Review of a minibinder for an OmpH family outer membrane protein

The target is an OmpH family outer membrane protein from Flavobacteriales, possibly a single domain of it.

Target sequence: MKRIVSMLFLVMAFGTNAQQKIGHVNSQKLLDTLSSYKEAGKKLEQKKSEEIAKYQTLEKAFQAEYNKLMEEAPEMPKLMLEQEQQKLMVKQQELENFEPEMTRKLQMYQQQYMEPILERTQKAIAIVAERKKINYIFDETVSLYFKGGIDCTAEVMTELLKLDAEAMKNK

Starting binder: DEFVREAVERVARRHQRALEEFAAQGGAGDPLKYLSLENFLAFVADVQIAMEARKGRRRKQLEDFLGRS

Predicted structure:
Amino acid sequence: MKRIVSMLFLVMAFGTNAQQKIGHVNSQKLLDTLSSYKEAGKKLEQKKSEEIAKYQTLEKAFQAEYNKLMEEAPEMPKLMLEQEQQKLMVKQQELENFEPEMTRKLQMYQQQYMEPILERTQKAIAIVAERKKINYIFDETVSLYFKGGIDCTAEVMTELLKLDAEAMKNK
Amino acid sequence: DEFVREAVERVARRHQRALEEFAAQGGAGDPLKYLSLENFLAFVADVQIAMEARKGRRRKQLEDFLGRS
Repeated sequence: MKRIVSMLFLVMAFGTNAQQKIGHVNSQKLLDTLSSYKEAGKKLEQKKSEEIAKYQTLEKAFQAEYNKLMEEAPEMPKLMLEQEQQKLMVKQQELENFEPEMTRKLQMYQQQYMEPILERTQKAIAIVAERKKINYIFDETVSLYFKGGIDCTAEVMTELLKLDAEAMKNK
Repeated sequence: DEFVREAVERVARRHQRALEEFAAQGGAGDPLKYLSLENFLAFVADVQIAMEARKGRRRKQLEDFLGRS
């Protein structure tokens, strides 16, 4: 009985030191198929477009005032010219204040919409890796070359759809 | 144009920092964060380049206007 148990431990030890498994996923195929990723991308693009439109409105207002001022300035009373110059400087300040705020908002929208999806995707990859005893899973889209390995894309997609459906139930 | 060359260099530096952050995290641990970050950094860089160019033009317009008075 002790020799049989000792041989079983030896076999299990050899199994744990066997050749390491390497897997791969196509992250683009995962995300392109995932409806929650498509919806998040659509929301992000809408927010990007809204912010860019706000900036363009402010920029157009500055250019319109500048063009008016350049056309009218030679015949404008001095006090009126100073008032129009002050208006133009205020519009410039508004744009300079808006620019860093726009950047911060876009970063916030990116994190808000995309981070939960990327976290669920990483979790799905980890679940599949543990189940199949795969030590390394790389992304095909950032690889210069590969041959062989275990293609985990379909299994990861199955797990990801489960996690995504569960997240939708909890809102 | 010098402005365009500088913009290209800024984009390249941002890509390099993104790759360094990915490598600092072990390179294999979170490739999907790297991909999303790279796309976001490229977008932000394009927007920042456009805004900087427009800011420069507006500042020159104001300087020219003040210089004529």

All structures, gains, losses and neutral effects described here are computational estimates, not measurements.

The first candidate makes the binder edits F22P and K33R. The predicted effect is positive, and it becomes the working design. The starting binder cannot be placed reliably on the target, whereas the new Arg33 forms a salt bridge with target Glu115 and rests against Leu118. Binder Pro22, in helix 1, makes no lasting contact. Arg33 plausibly anchors helix 2, but neither edit is tested alone.

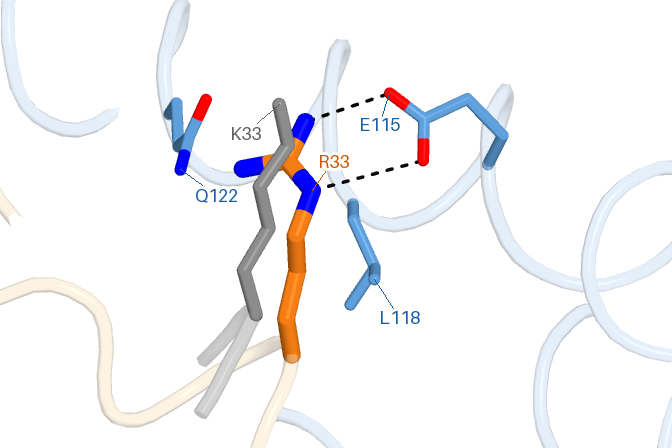
K33R near target Glu115, Leu118 and Gln122, with the old side chain gray, the new one orange and target residues blue. Each close-up shows one of several predicted models, with close polar atoms joined by dashes; the discussion ignores those that don't recur across predictions.

Q25F with R58F has a roughly neutral predicted effect and is not kept. Binder position 25 stays off the interface. Phe58 retains the arginine's packing against target Phe62 and Leu95 but loses its salt bridge to Glu59 and hydrogen bonds to Tyr55 and Gln92. The binder shifts, and new contacts elsewhere may compensate.

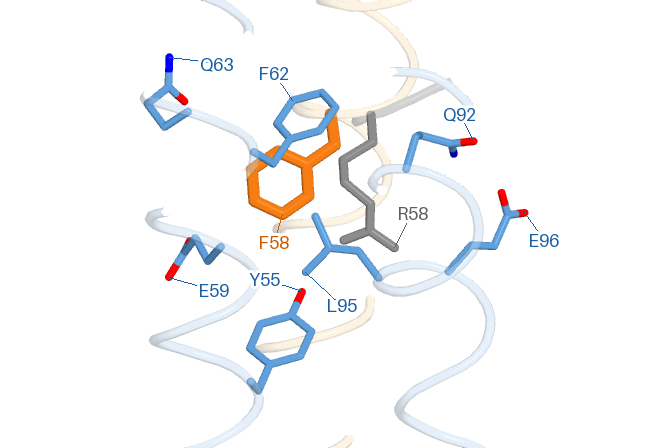
R58F among target Tyr55, Glu59, Phe62, Gln92 and Leu95.

Together, V47N, R57K and R58D are predicted to destabilize the complex greatly. No reliable binding arrangement remains. Previously, binder Val47 touched target Ile52 and Met102, and both arginines paired with target Glu59. Repulsion between the new aspartate and that glutamate is a reasonable suspect, though the edits cannot be separated.

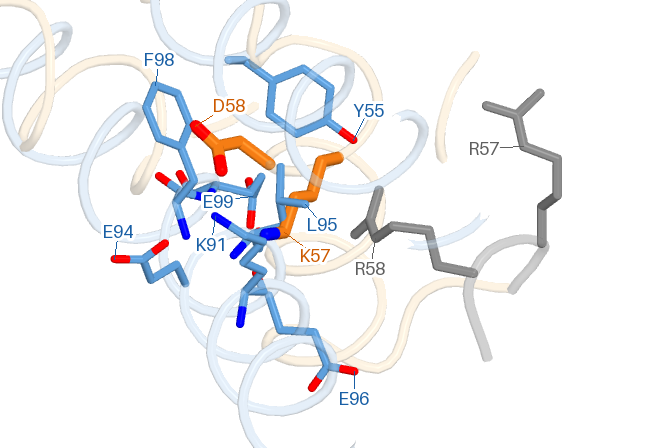
R58D and R57K laid onto the earlier pose, with target Tyr55, Leu95, Glu96 and Glu99.

V47E alone is predicted to stabilize the complex and is carried forward. Where the valine lay against target Ile52 and Met102, the glutamate lies against Ile52 and Lys48 and forms a salt bridge with the lysine. Its carbon stem appears to preserve packing while its tip adds a complementary charge. The binder also moves, bringing its Pro31 and Tyr34 into new contacts.

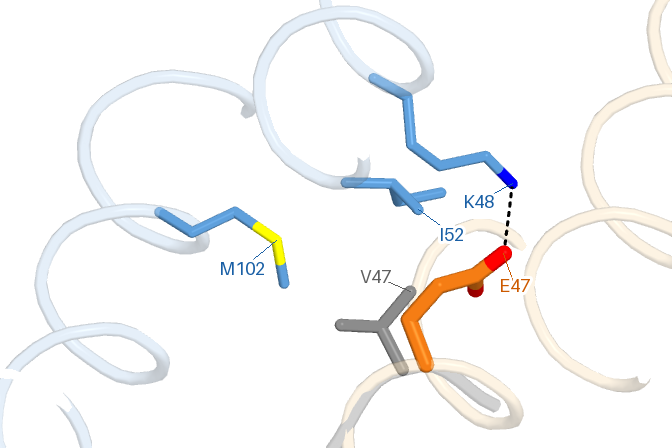
V47E beside target Lys48, Ile52 and Met102.

For Q61R with S69R, the predicted effect is strongly negative. Binder Gln61 and Ser69 had hydrogen-bonded to target Gln63 and Gln85, respectively, and the edited binder has no dependable placement. Long, charged side chains may fit poorly at one or both of these neutral sites.

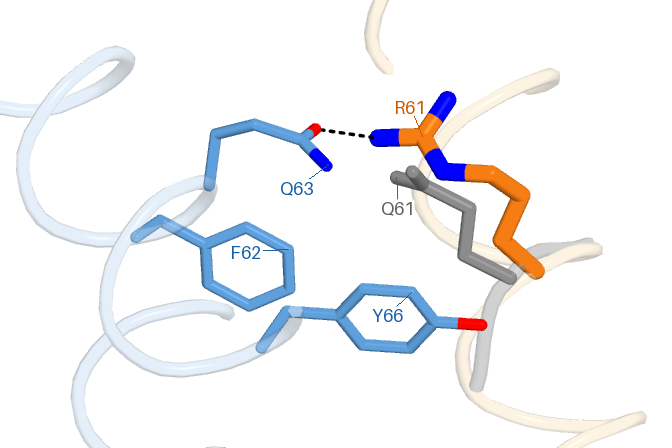
Q61R with target Phe62, Gln63 and Tyr66.

F43Y and L66F leave predicted stability about unchanged, so the working design stands. Binder Tyr43 adds a hydrogen bond to target Glu45 but gives up contact with Leu44 and a backbone hydrogen bond with Lys48, perhaps an even trade. Binder Phe66 meets target Gln85, as the leucine did.

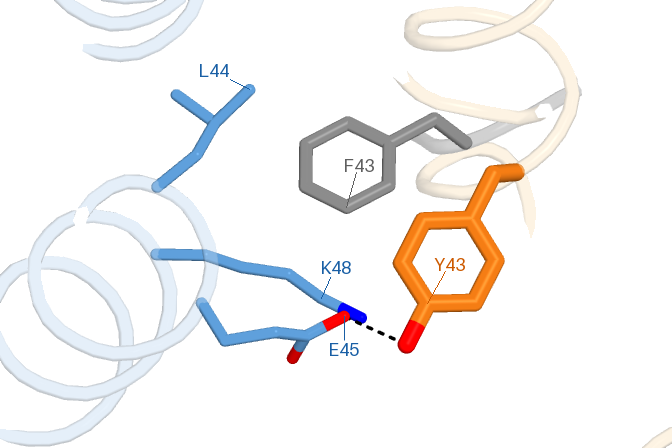
F43Y next to target Leu44, Glu45 and Lys48.

A candidate carrying L37M, R59F and L62D has a large negative predicted effect. It no longer docks convincingly. Binder Leu37 had only grazed the target, but Arg59 had paired with target Glu96, and binder Leu62 had nestled among target Phe62, Leu88 and Gln92. Losing the salt bridge or putting a charge into that largely nonpolar patch could each be costly.

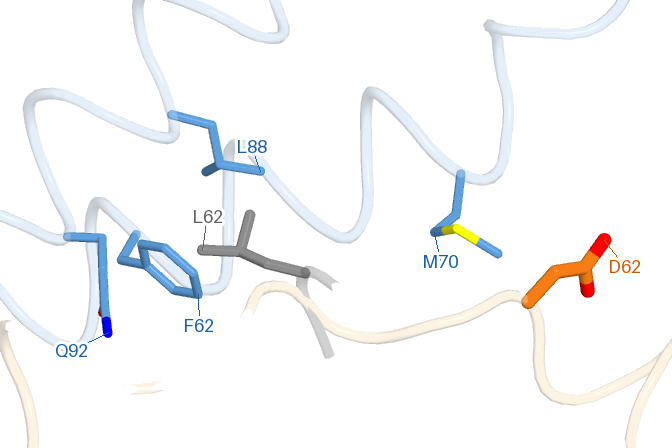
L62D laid onto the earlier pose, with target Phe62, Met70, Leu88 and Gln92.

Q16R plus K55R is predicted to destabilize the complex severely. Binder position 16 has no persistent partner, while Arg55 keeps the lysine's contact with target Glu96 and adds a salt bridge to Glu99. The binder shifts and loses packing through its Pro31 and Tyr34, but these changes do not readily explain so large a drop.

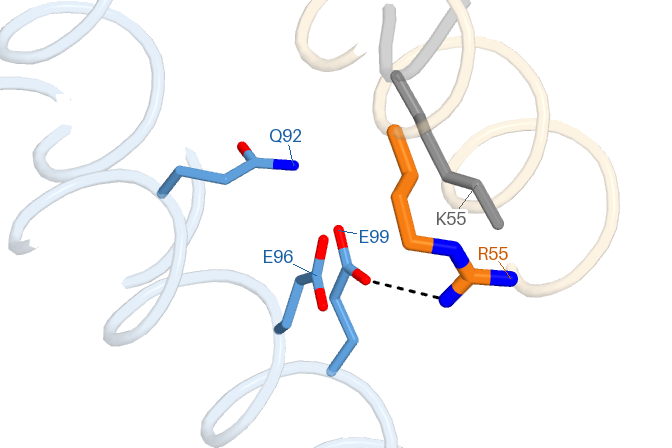
K55R near target Gln92, Glu96 and Glu99.

Combining L35R, F40Y and S69T gives a strongly positive predicted effect and a new working design. Binder position 35 exchanges nonpolar contacts with target Tyr37 and Met114 for hydrogen bonds to Gln28 and Thr141. Binder Tyr40 stays against target Leu106, Gln107 and Gln110 and adds hydrogen bonds to the backbone of Thr103 and Gln107. Binder Thr69 keeps the serine's bond to target Gln85 and also reaches Leu81.

The binder settles differently, with its Arg14, Asp30 and Leu32 engaging target Glu99, Gln122 and Thr121, respectively. Its earlier Pro31 and Tyr34 contacts disappear here too, so they seem dispensable. The gain may owe as much to this repositioning as to any one side chain.

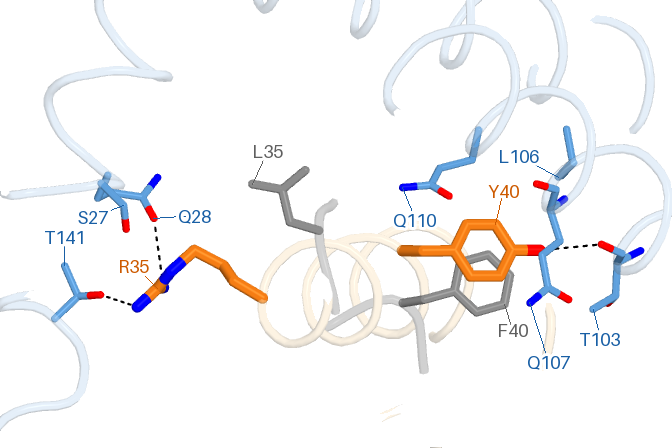
F40Y and L35R with target Gln28, Thr103, Leu106, Gln107, Gln110 and Thr141.

The predicted effect of Y40F, Q61M and E63Q is sharply negative. Without the hydroxyl, binder Phe40 loses the backbone bonds and moves toward target Leu44 and Lys48. Binder Met61 trades a hydrogen bond to target Gln63 for contact with Phe62 and a backbone bond with Tyr66. The binder's own position 63 remains unengaged, and its newly gained Arg14, Asp30 and Leu32 contacts vanish.

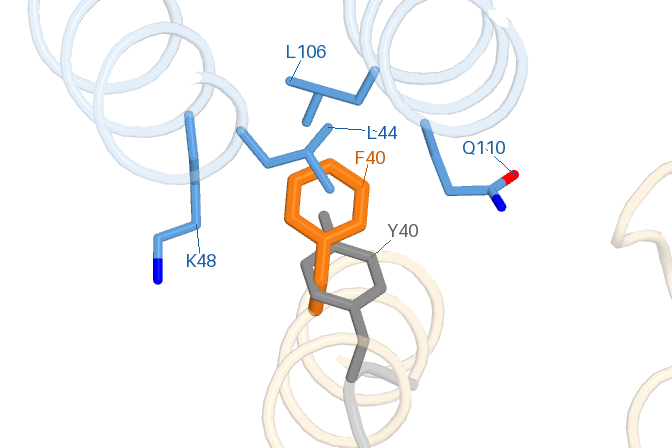
Y40F with the old binder laid onto the new pose, near target Leu44, Lys48, Leu106 and Gln110.

Q61M paired with L66F is predicted to destabilize the complex. Met61 makes the same trade, and binder Phe66 adds target Leu69 to its Gln85 contact. The cost may lie farther away, where binder Arg33, Arg35 and Arg54 lose interactions with target Gln122, Thr141 and Glu59, respectively.

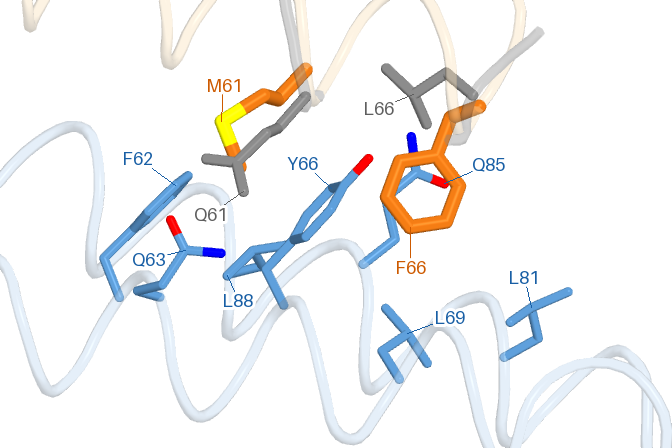
Q61M and L66F with target Phe62, Gln63, Tyr66, Leu69 and Gln85.

On its own, Y40F has a strongly negative predicted effect. The ring loses its bonds to the target backbone and again moves toward target Leu44, and the same binder Arg14, Asp30 and Leu32 contacts go. In this sequence, the hydroxyl seems to hold the binder in position.

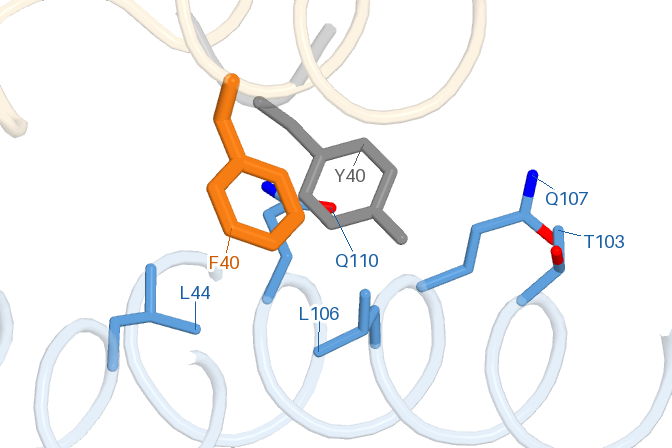
Y40F among target Leu44, Thr103, Leu106, Gln107 and Gln110.

Y40F together with L66F is predicted to stabilize the complex, and both edits enter the working design. This time the binder stays put, its Phe40 lying against target Thr103, Leu106, Gln107 and Gln110. Binder Phe66 spreads across target Leu81, Gln85 and Leu88, where leucine met only Gln85. Since L66F is the sole difference from the previous candidate, its broader packing may steady the helix enough to make the hydroxyl unnecessary. The benefit depends on context, as earlier combinations containing L66F brought no gain.

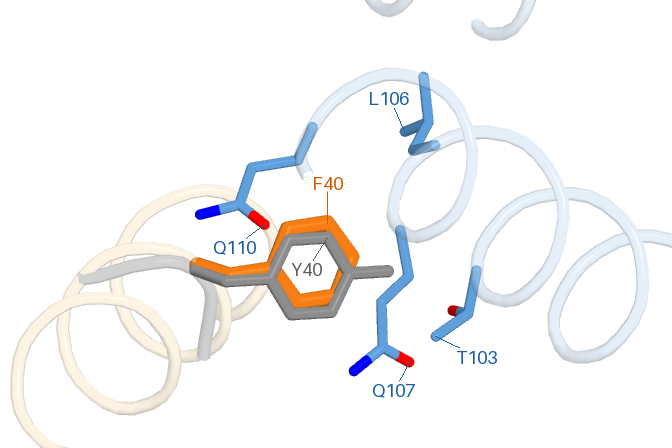
Y40F beside target Thr103, Leu106, Gln107 and Gln110.

With E47L and Q61M, the predicted effect is heavily negative. Binder Leu47 leaves target Lys48 and Ile52 for Met102, and binder Met61 again drops the bond to target Gln63. The binder shifts, breaking its Arg14 salt bridge. This fits a preference for glutamate at position 47, although the edit is not isolated.

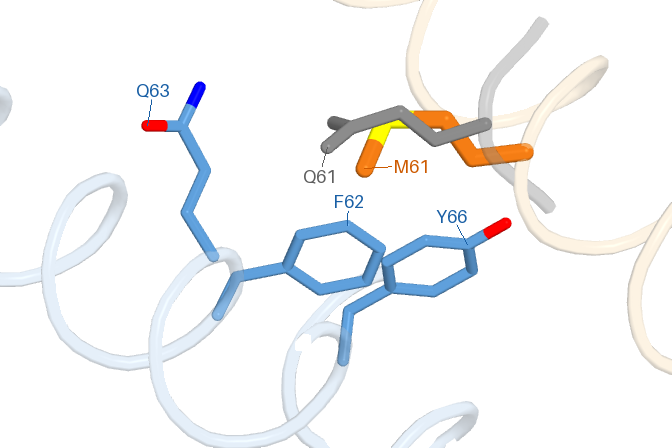
Q61M near target Phe62, Gln63 and Tyr66.

E2P and R57Y are predicted to be about neutral and are not adopted. Neither binder position holds a lasting contact before or after, since Arg57 no longer pairs with target Glu59 in the working design.

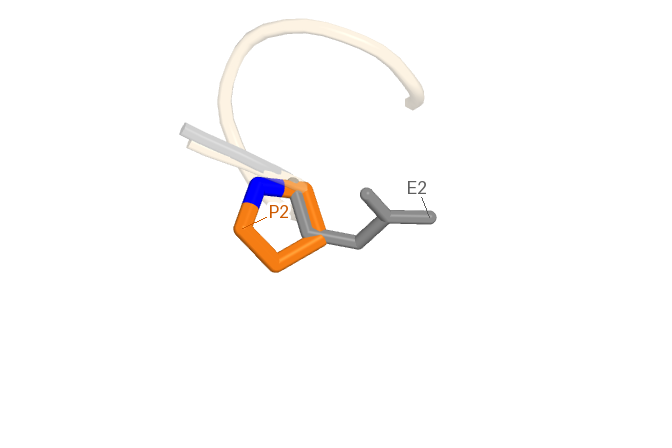
E2P, with no target residue close enough to draw.

F66I makes little predicted difference, and phenylalanine stays. Isoleucine only brushes target Gln85 and Met89, losing the ring's contacts with Leu81 and Leu88. Neighboring binder Phe65 picks up target Gln85, which may compensate. Broad aromatic packing at position 66 therefore cannot be the whole explanation for the earlier gain.

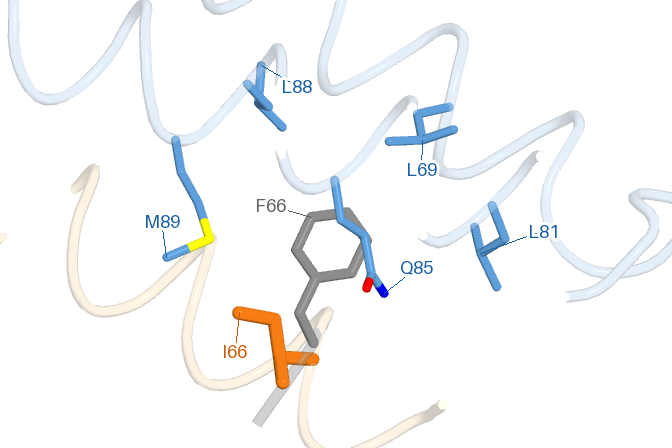
F66I with target Leu69, Leu81, Gln85, Leu88 and Met89.

P22F with Q61M has a positive predicted effect, and both are kept. Binder Phe22 restores the starting residue and has no steady target partner. Binder Met61 retains packing and a backbone hydrogen bond with target Tyr66 but loses the bond to Gln63, while binder Arg35 regains packing against target Thr141. The contacts explain little. Because every other candidate with Q61M lost ground, removing a proline from helix 1 is a plausible but untested cause.

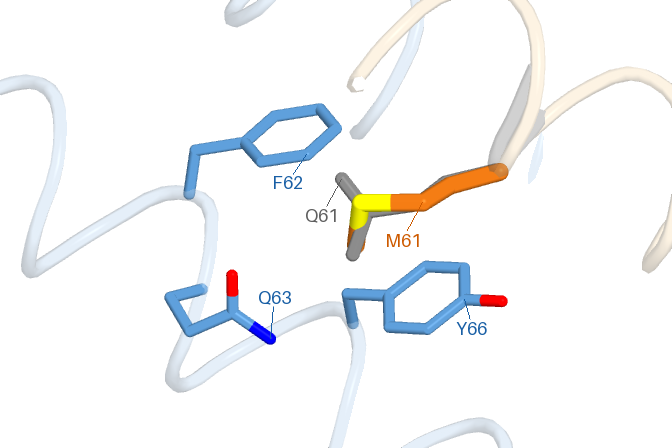
Q61M alongside target Phe62, Gln63 and Tyr66.

This candidate is the best overall and is predicted to form a far more stable complex than the starting binder. It carries K33R, L35R, V47E, Q61M, L66F and S69T.

Final binder: DEFVREAVERVARRHQRALEEFAAQGGAGDPLRYRSLENFLAFVADEQIAMEARKGRRRKMLEDFFGRT

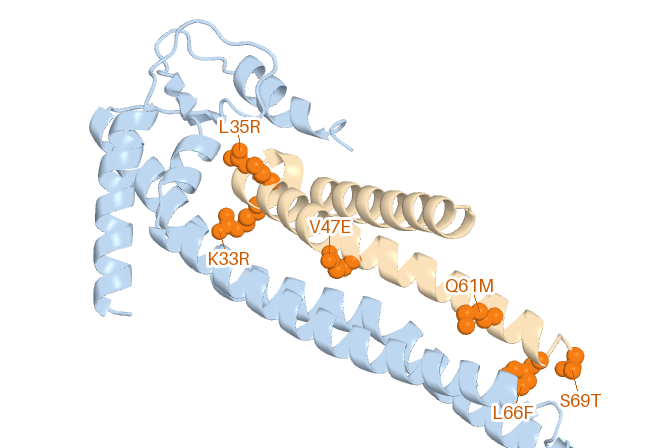
The whole final complex, with the target pale blue, the binder pale orange and side chains that differ from the start as orange spheres.

The predictions favor a binder whose long second helix carries nearly the whole interface. Near its beginning, they favor Arg33 facing target Glu115 and Gln122, and Arg35 donating hydrogen bonds to target Gln28 and Thr141. In the middle, they favor aromatic rings at binder positions 40 and 43, against the target surfaces around Leu106 and Lys48, and Glu47 to pair with that lysine. Whether tyrosine or phenylalanine suits position 40 depends on the rest of the sequence.

The target's acidic residues are met by binder arginines: Glu59 by Arg54 and Arg58, Glu96 by Arg59, and Glu99 by Arg14 from helix 1. Nonpolar binder residues cover much of the remainder, with Met51 against target Tyr55, Phe98 and Met102, and positions 61, 62, 65 and 66 over target Phe62, Tyr66, Leu69, Leu81 and Leu88. Binder Arg14, Met51, Arg54 and Phe65 were never edited, so their roles rest on the modelled structure alone.

The predictions argue against aspartate at binder position 58 or 62, arginine at 61 or 69, and asparagine or leucine at 47, though each was tried only alongside other edits. They also caution against assuming that an extra salt bridge or a conservative swap is safe, because a small edit can move the whole binder and undo distant contacts.